Researcher: The target is an ABM domain-containing protein from Lacticaseibacillus.

Target sequence: MTQRVQIVLGSKRFLKRFFKEYQTPLLFMKPLTKGANYGLLDVEAKVPFVAPMAYDTLAMDGSIENRGYIQLAYYHLTEDEVPVFTDQFKTLLKQRDQLQGNLALGLFVKDDKARDYLVLSQWERTLDVFASKSTPLWKPINKFMERAAKGQGYHDANYQIISPDDEDNDEKDD

Starting nanobody, numbered sequentially along the chain: QVQLVESGGGLVQAGGSLRLSCAASGSIFKFYDVGWYRQAPGKQRELVAAISSDGETAYADSVKGRFTLSRDNAKNTVYLQMNSLKPEDTAVYYCNVGSGSHYWGQGTQVTVSS

Here is the predicted structure of the unmutated complex.
Amino acid sequence: MTQRVQIVLGSKRFLKRFFKEYQTPLLFMKPLTKGANYGLLDVEAKVPFVAPMAYDTLAMDGSIENRGYIQLAYYHLTEDEVPVFTDQFKTLLKQRDQLQGNLALGLFVKDDKARDYLVLSQWERTLDVFASKSTPLWKPINKFMERAAKGQGYHDANYQIISPDDEDNDEKDD
Amino acid sequence: QVQLVESGGGLVQAGGSLRLSCAASGSIFKFYDVGWYRQAPGKQRELVAAISSDGETAYADSVKGRFTLSRDNAKNTVYLQMNSLKPEDTAVYYCNVGSGSHYWGQGTQVTVSS
């Protein structure tokens, strides 16, 4: 495994203090859904979080940048689905240059033996997320979303990458 | 499987308003993101607005501030409120889900006269 990522969710206030404590490059994620938790994304997996959501990289293209928008899409897959999903994701990854506005795209697996997979995608604009996932290129992946959703094994979360110092006024709007 | 039916189009004068509806079937509608597309004659279909399963919206620059997207999961319906319509908004409007499904309906014609 060449890369591992860690995710921690929490209040803006708590994550802001934690963000300032470490020198590792962390991305500060503001949820697009009101009232949802903020996030820290540790792309180098160097911060010694006590109980992070930690994922090992299976395939990735592009570099995670400190800007734009991130979707974290979580799939609980059946044993038979894992090899098919992985192969179809790698095929999509080879066509990443056809995904308008995409900055990075990766498949990760949680180290919990429960077949929990993360698709991380990063985009220039919010509309690019929907537009790309609505094309035929994404169709092989979306059938797994549809199956997993029926069993409550799918969810996603959408974030804007921010600087926490620039967002001090957002607390008044919540 | 989700089946989507568009309605609410018509002929309207520039500056007018229309509300389009996208009615869906299927027990998992609430998990889908939904997008509105439009296609003018001889042009490619373009995405103009999208709404997530949680109600978060995004718009193309050409319609931002004039179009408003909303959803009612109890009725399995998404609405596109189009205000301040311009002749360049003339197109067939379609809705579709953000899961890669390609089941395009007949669409609903919107014609904006000068």

Modeller: Every structure and binding effect discussed here is predicted by computation, not measured.

Researcher: What does G to L at position 100, in the binder's CDR3, do?

Modeller: It ranks lower than the starting design. Neither has a reliable predicted placement on the target, so contacts cannot explain the difference.

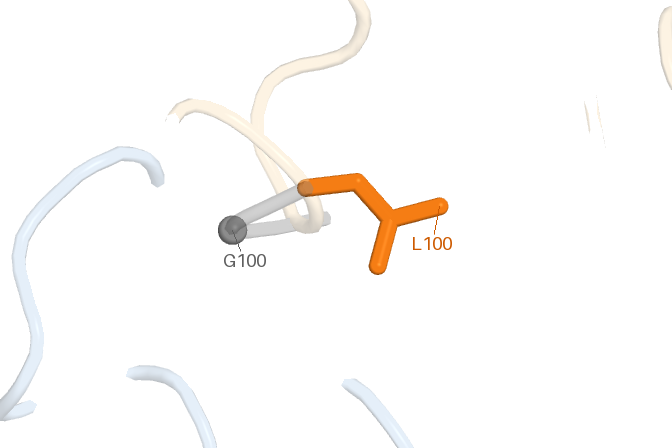
G to L at position 100, with the old binder laid onto the new pose and no target residue near enough to draw; close-ups show old side chains in gray, new ones in orange and target residues in blue. Each close-up shows one of several predicted models, with close polar atoms joined by dashes; the description keeps to bonds found in a majority of the models.

Researcher: What about G to E at position 98, in the same loop?

Modeller: That is expected to hurt. It adds a negative charge where there was no side chain, but the pose stays too uncertain to say what that charge meets.

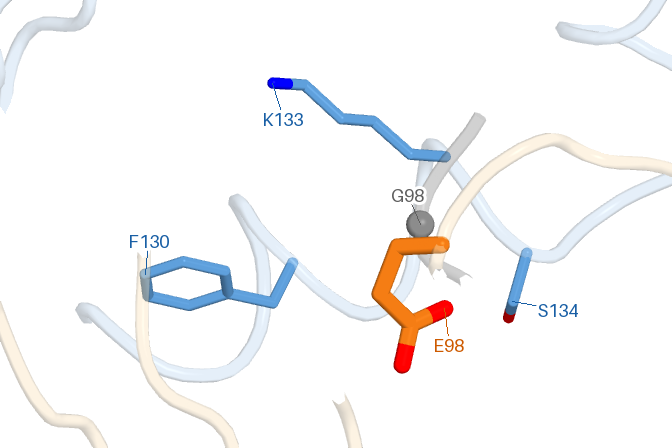
G to E at position 98, with target F130, K133 and S134.

Researcher: And A to K at position 58, in CDR2?

Modeller: The mutant is inferior by the score. A long, positive side chain replaces a methyl group, and there is still no dependable pose to interpret.

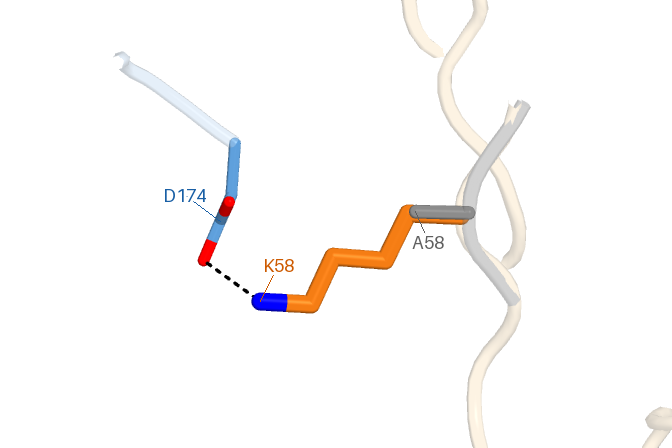
A to K at position 58, with the old binder laid onto the new pose and target D174 drawn.

Researcher: How does A to N at position 58 compare?

Modeller: It also ranks below the starting design, with its placement unresolved. Both replacements are larger and more polar than alanine, which may hint at a preference for something small and nonpolar.

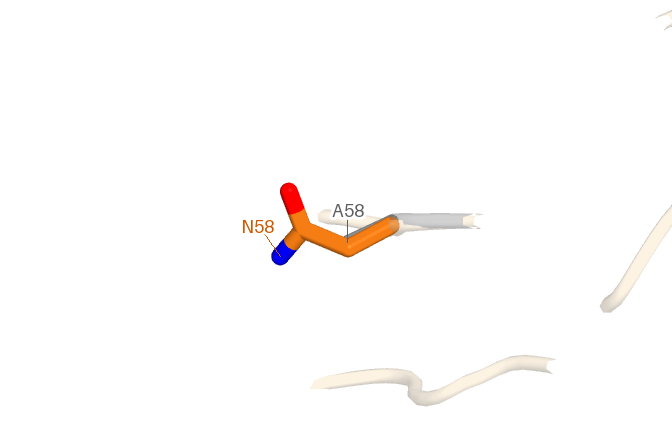
A to N at position 58, with the old binder laid onto the new pose and no target residue near enough to draw.

Researcher: What happens with K to R at position 30, in CDR1?

Modeller: The ranking is about the same. The positive charge is preserved and the pose remains unsettled, so the starting design stays the best design so far.

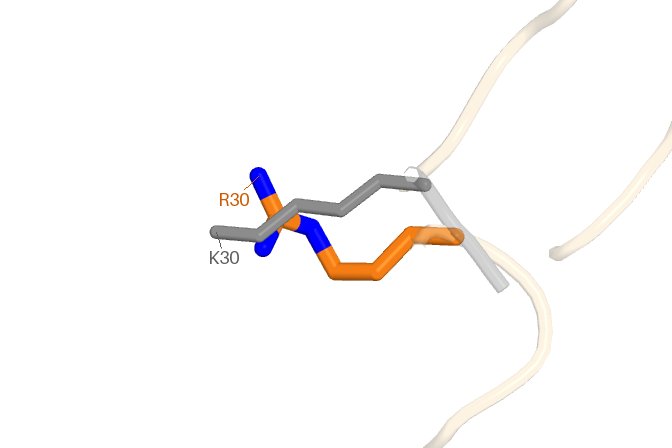
K to R at position 30, with no target residue near enough to draw.

Researcher: How does S to R at position 53, in CDR2, fare?

Modeller: It ranks far higher and becomes the best design so far. Where the serine version had no trustworthy pose, R53 now rests against Y154 on a target strand. Arginine's long chain and flat, charged tip suit an aromatic ring, so it plausibly provides an anchor that serine is too short to supply.

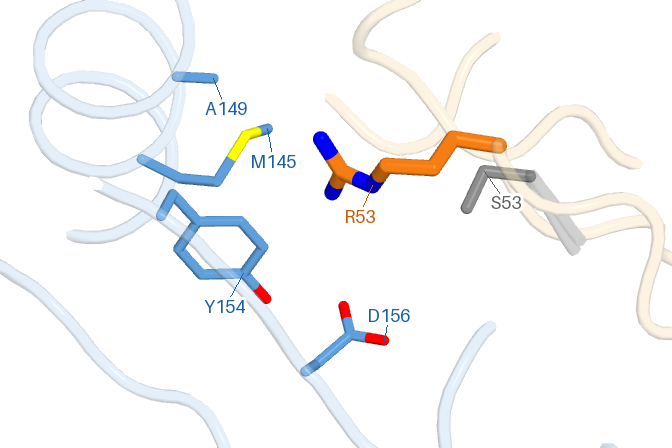
S to R at position 53, with target M145, A149, Y154 and D156.

Researcher: With R53 in place, what about V to W at position 34, in CDR1, together with H to A at position 102, in CDR3?

Modeller: The score is essentially level, so neither is kept. V34 grazed target F130 and H102 lay against target P136, while neither replacement holds a steady contact. Binder G100 gains a hydrogen bond with target K133, backbone to backbone, which may offset those losses.

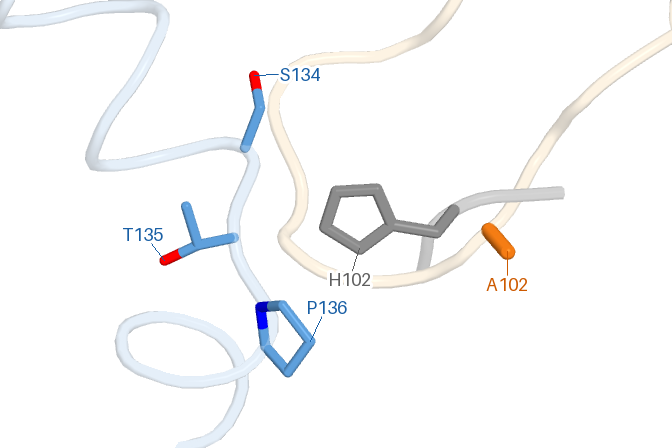
H to A at position 102, with target S134, T135 and P136.

Researcher: What does G to S at position 98 do?

Modeller: It ranks alongside the best design so far and is not adopted. Serine retains glycine's backbone hydrogen bond to target N142 and adds contact with target F130. A small side chain seems to fit here without a predicted benefit.

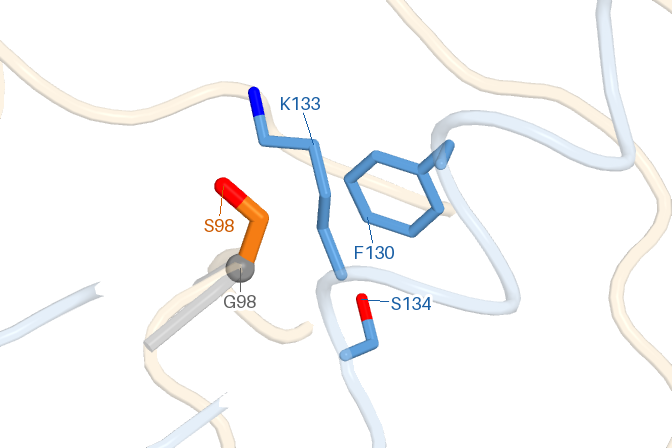
G to S at position 98, with target F130, K133 and S134.

Researcher: And G to D at position 100?

Modeller: This change is expected to hurt. G100 brushes target K133 through P136, as well as K139 and N142, whereas aspartate makes no lasting contact despite the nearby lysines. Glycine may let the loop lie closer to the target in this design.

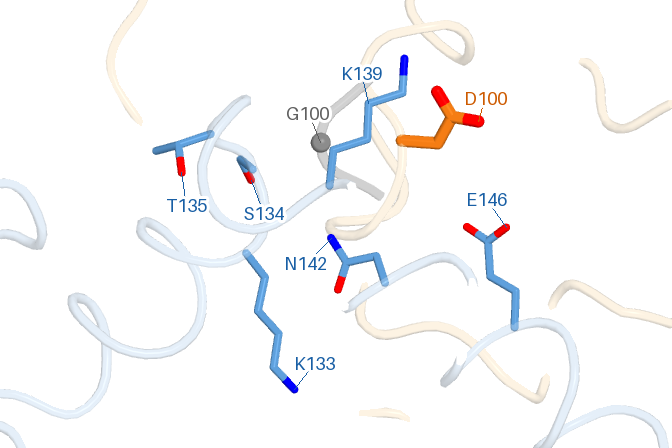
G to D at position 100, with target K133, S134, T135, K139, N142 and E146.

Researcher: Next door, what about S to T at position 99?

Modeller: It makes no clear difference to the score, so serine stays. Either residue bonds to target N142 through its backbone, an interaction that needs no particular side chain. Binder G98 loses its own hydrogen bond to N142, at no evident cost.

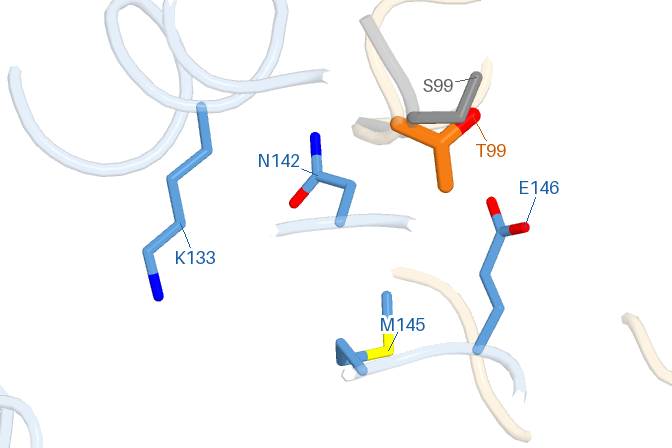
S to T at position 99, with target K133, N142, M145 and E146.

Researcher: How does G to N at position 35, in CDR1, come out?

Modeller: It is far superior by the score and is carried forward with R53. Glycine only skimmed F130, on a target helix, while asparagine's amide reaches that residue's backbone and forms a hydrogen bond. Binder R53 also gains a hydrogen bond to the backbone of target Y154. Together these may seat the binder more firmly, even though its D33 and E56 now lie near the similarly negative target D156.

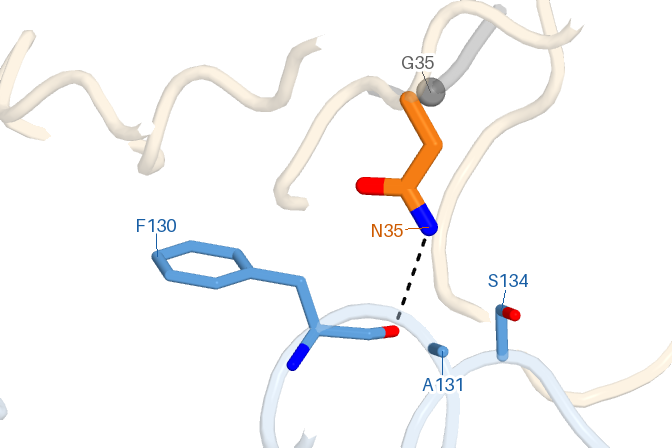
G to N at position 35, with target F130, A131 and S134.

Researcher: What about Y to G at position 32, also in CDR1?

Modeller: That mutant ranks far below the best design so far. Y32 lies against target M145 and E146 and hydrogen-bonds to E146, and glycine does none of this. Binder S52 gains contact with target F130, but N35 loses its bond to F130, R53 its packing against Y154, and E56 its bond to the backbone of target N158. The tyrosine therefore appears to support the wider interface.

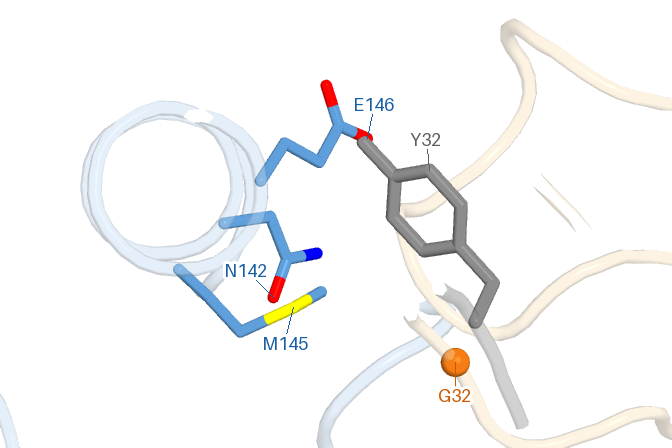
Y to G at position 32, with target N142, M145 and E146.

Researcher: And Y to F at position 32 combined with D to G at position 33?

Modeller: The pair is expected to hurt greatly. F32 still meets target E146 but lacks the hydroxyl to bond with it, and contact with M145 disappears. G33 removes the like-charge pairing with target D156, but also D33's packing against F130. Binder N35 and E56 again lose their bonds to the target backbone, and new contacts from S52, S99 and G100 apparently cannot compensate. The cost cannot be divided between the two changes.

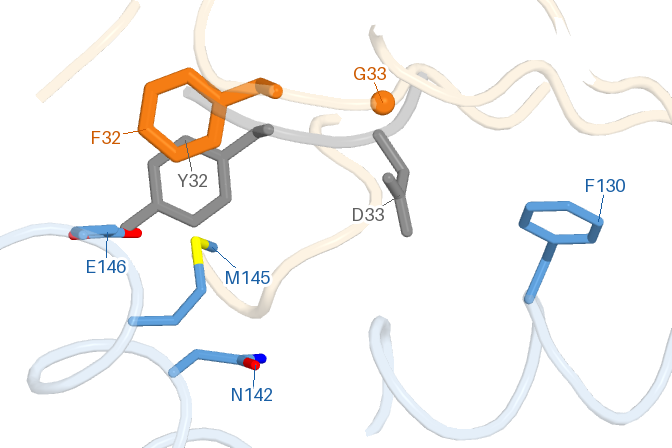
Y to F at position 32 and D to G at position 33, with target F130, N142, M145 and E146.

Researcher: What does Y to K at position 59, in CDR2, do?

Modeller: It leaves the ranking roughly unchanged and is not kept. Tyrosine lightly touches target T126 and L127. Lysine instead lies against target D174 and bonds to its backbone. That residue ends an acidic, probably mobile tail, which may be why the contact adds so little.

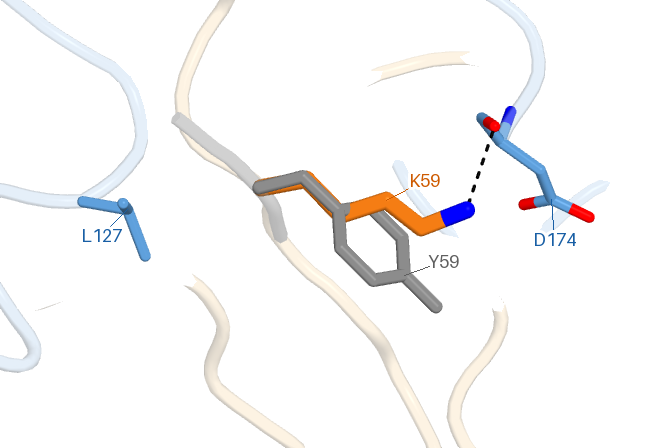
Y to K at position 59, with target L127 and D174.

Researcher: How about F to I at position 31, in CDR1, with E to D at position 56, in CDR2?

Modeller: This mutant ranks higher, and both changes join the best design so far. I31 keeps phenylalanine's contacts with target A149 and K150 and adds E146, so a branched side chain may fit that helix better. D56, though shorter than glutamate, retains the packing against target L32 and N158 and the hydrogen bonds to T33 and N158, and is still near D156. Elsewhere, binder S52 gains contact with target F130, D54 comes near D156, and S99 loses its bond to N142. Neither change can be credited alone.

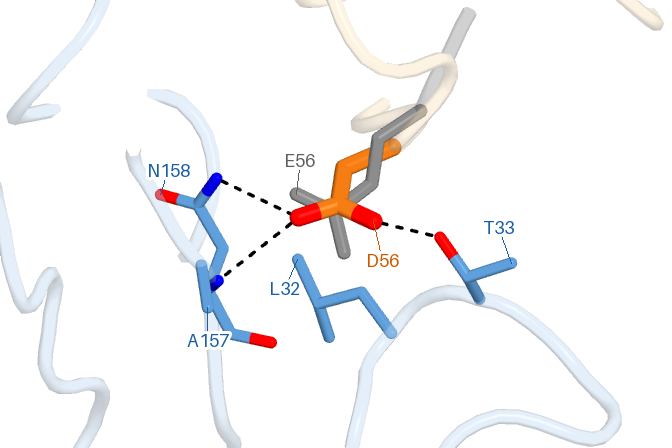
E to D at position 56, with target L32, T33, A157 and N158.

Researcher: On that design, what about Y to G at position 59 plus G to S at position 98?

Modeller: The combination is inferior by the score. Position 59 still just reaches target T126 and L127. G98 had a hydrogen bond joining its backbone to that of target S134, and S98 makes only glancing contacts, although binder S99 and G100 gain backbone bonds to target N142 and E146. Losing the S134 bond could matter, but S98 was neutral in an earlier design, and glycine at 59 might also loosen the binder.

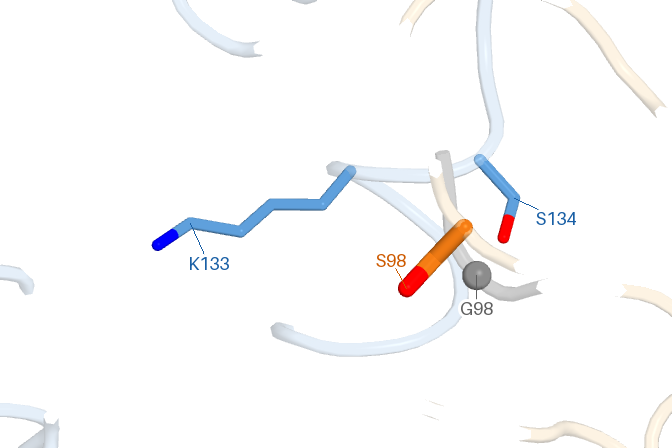
G to S at position 98, with target K133 and S134.

Researcher: And Y to S at position 59 alone?

Modeller: It scores about the same, so tyrosine stays. Serine makes the same faint contact with target T126 and L127. As with lysine, the result suggests that the aromatic ring contributes little here.

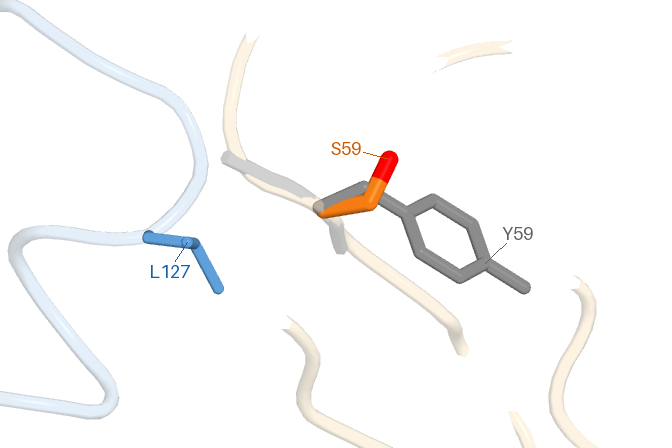
Y to S at position 59, with target L127.

Researcher: What happens with D to N at position 54, in CDR2, and G to E at position 100?

Modeller: The mutant ties, near enough, with the best design so far, and neither change is kept. N54 preserves the bond to the backbone of target D156 and replaces a like-charge pairing with another hydrogen bond to that residue. E100, like glycine, only brushes target S134. Binder D56 and S101 gain bonds to the backbones of target T33 and S134, respectively. However, the binder loses the contacts of I31 with E146, Y37 with S134 and L47 with F130. Gains and losses may cancel, and each change's own effect is unknown.

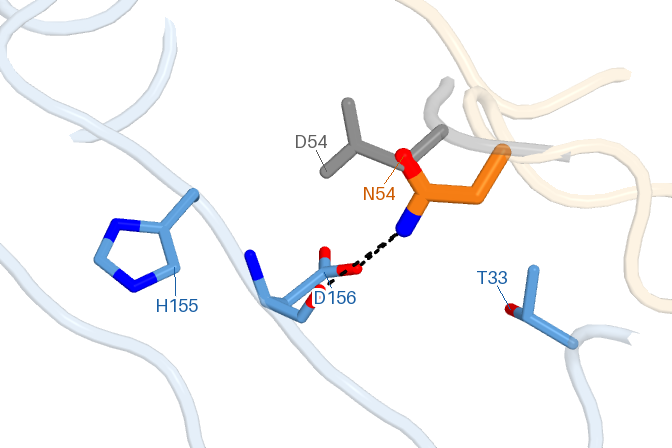
D to N at position 54, with target T33, H155 and D156.

Researcher: Which design is best overall?

Modeller: The one carrying I31, N35, R53 and D56. It ranks far above the start and has a confidently predicted interface.

Its sequence is: QVQLVESGGGLVQAGGSLRLSCAASGSIFKIYDVNWYRQAPGKQRELVAAISRDGDTAYADSVKGRFTLSRDNAKNTVYLQMNSLKPEDTAVYYCNVGSGSHYWGQGTQVTVSS

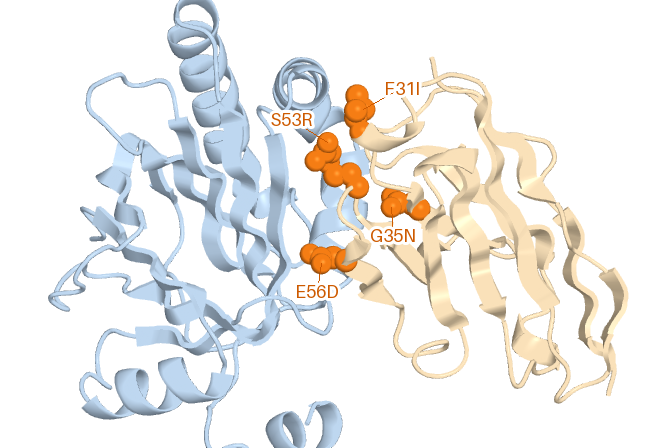
The whole final complex, with the target in pale blue, the binder in pale orange and side chains that differ from the start as orange spheres.

Researcher: What does this target want from a binder?

Modeller: The predictions favor covering target F130, here with binder D33, L47, A50, S52 and a small A58. They favor arginine at 53 against target Y154, and tyrosine at 32 against M145 and E146, with I31 along the same helix. Asparagine at 35 brings a large predicted gain, though its bond to F130 is not among the final design's steady contacts.

Hydrogen bonds complete the modelled interface: binder Y37 and the G98 backbone hold target S134, D54 reaches the backbone of D156, and the short, acidic D56 engages T33 and N158. Position 59 accepts lysine or serine without gain.

The predictions argue against stripping the side chain from 32 or pairing F32 with G33, and give no reason to replace the glycines at 98 and 100. Acidic residues near target D156 look unfavorable, but neither mutant that removes one ranks higher, so any attempt to relieve that repulsion should preserve the surrounding packing and hydrogen bonds.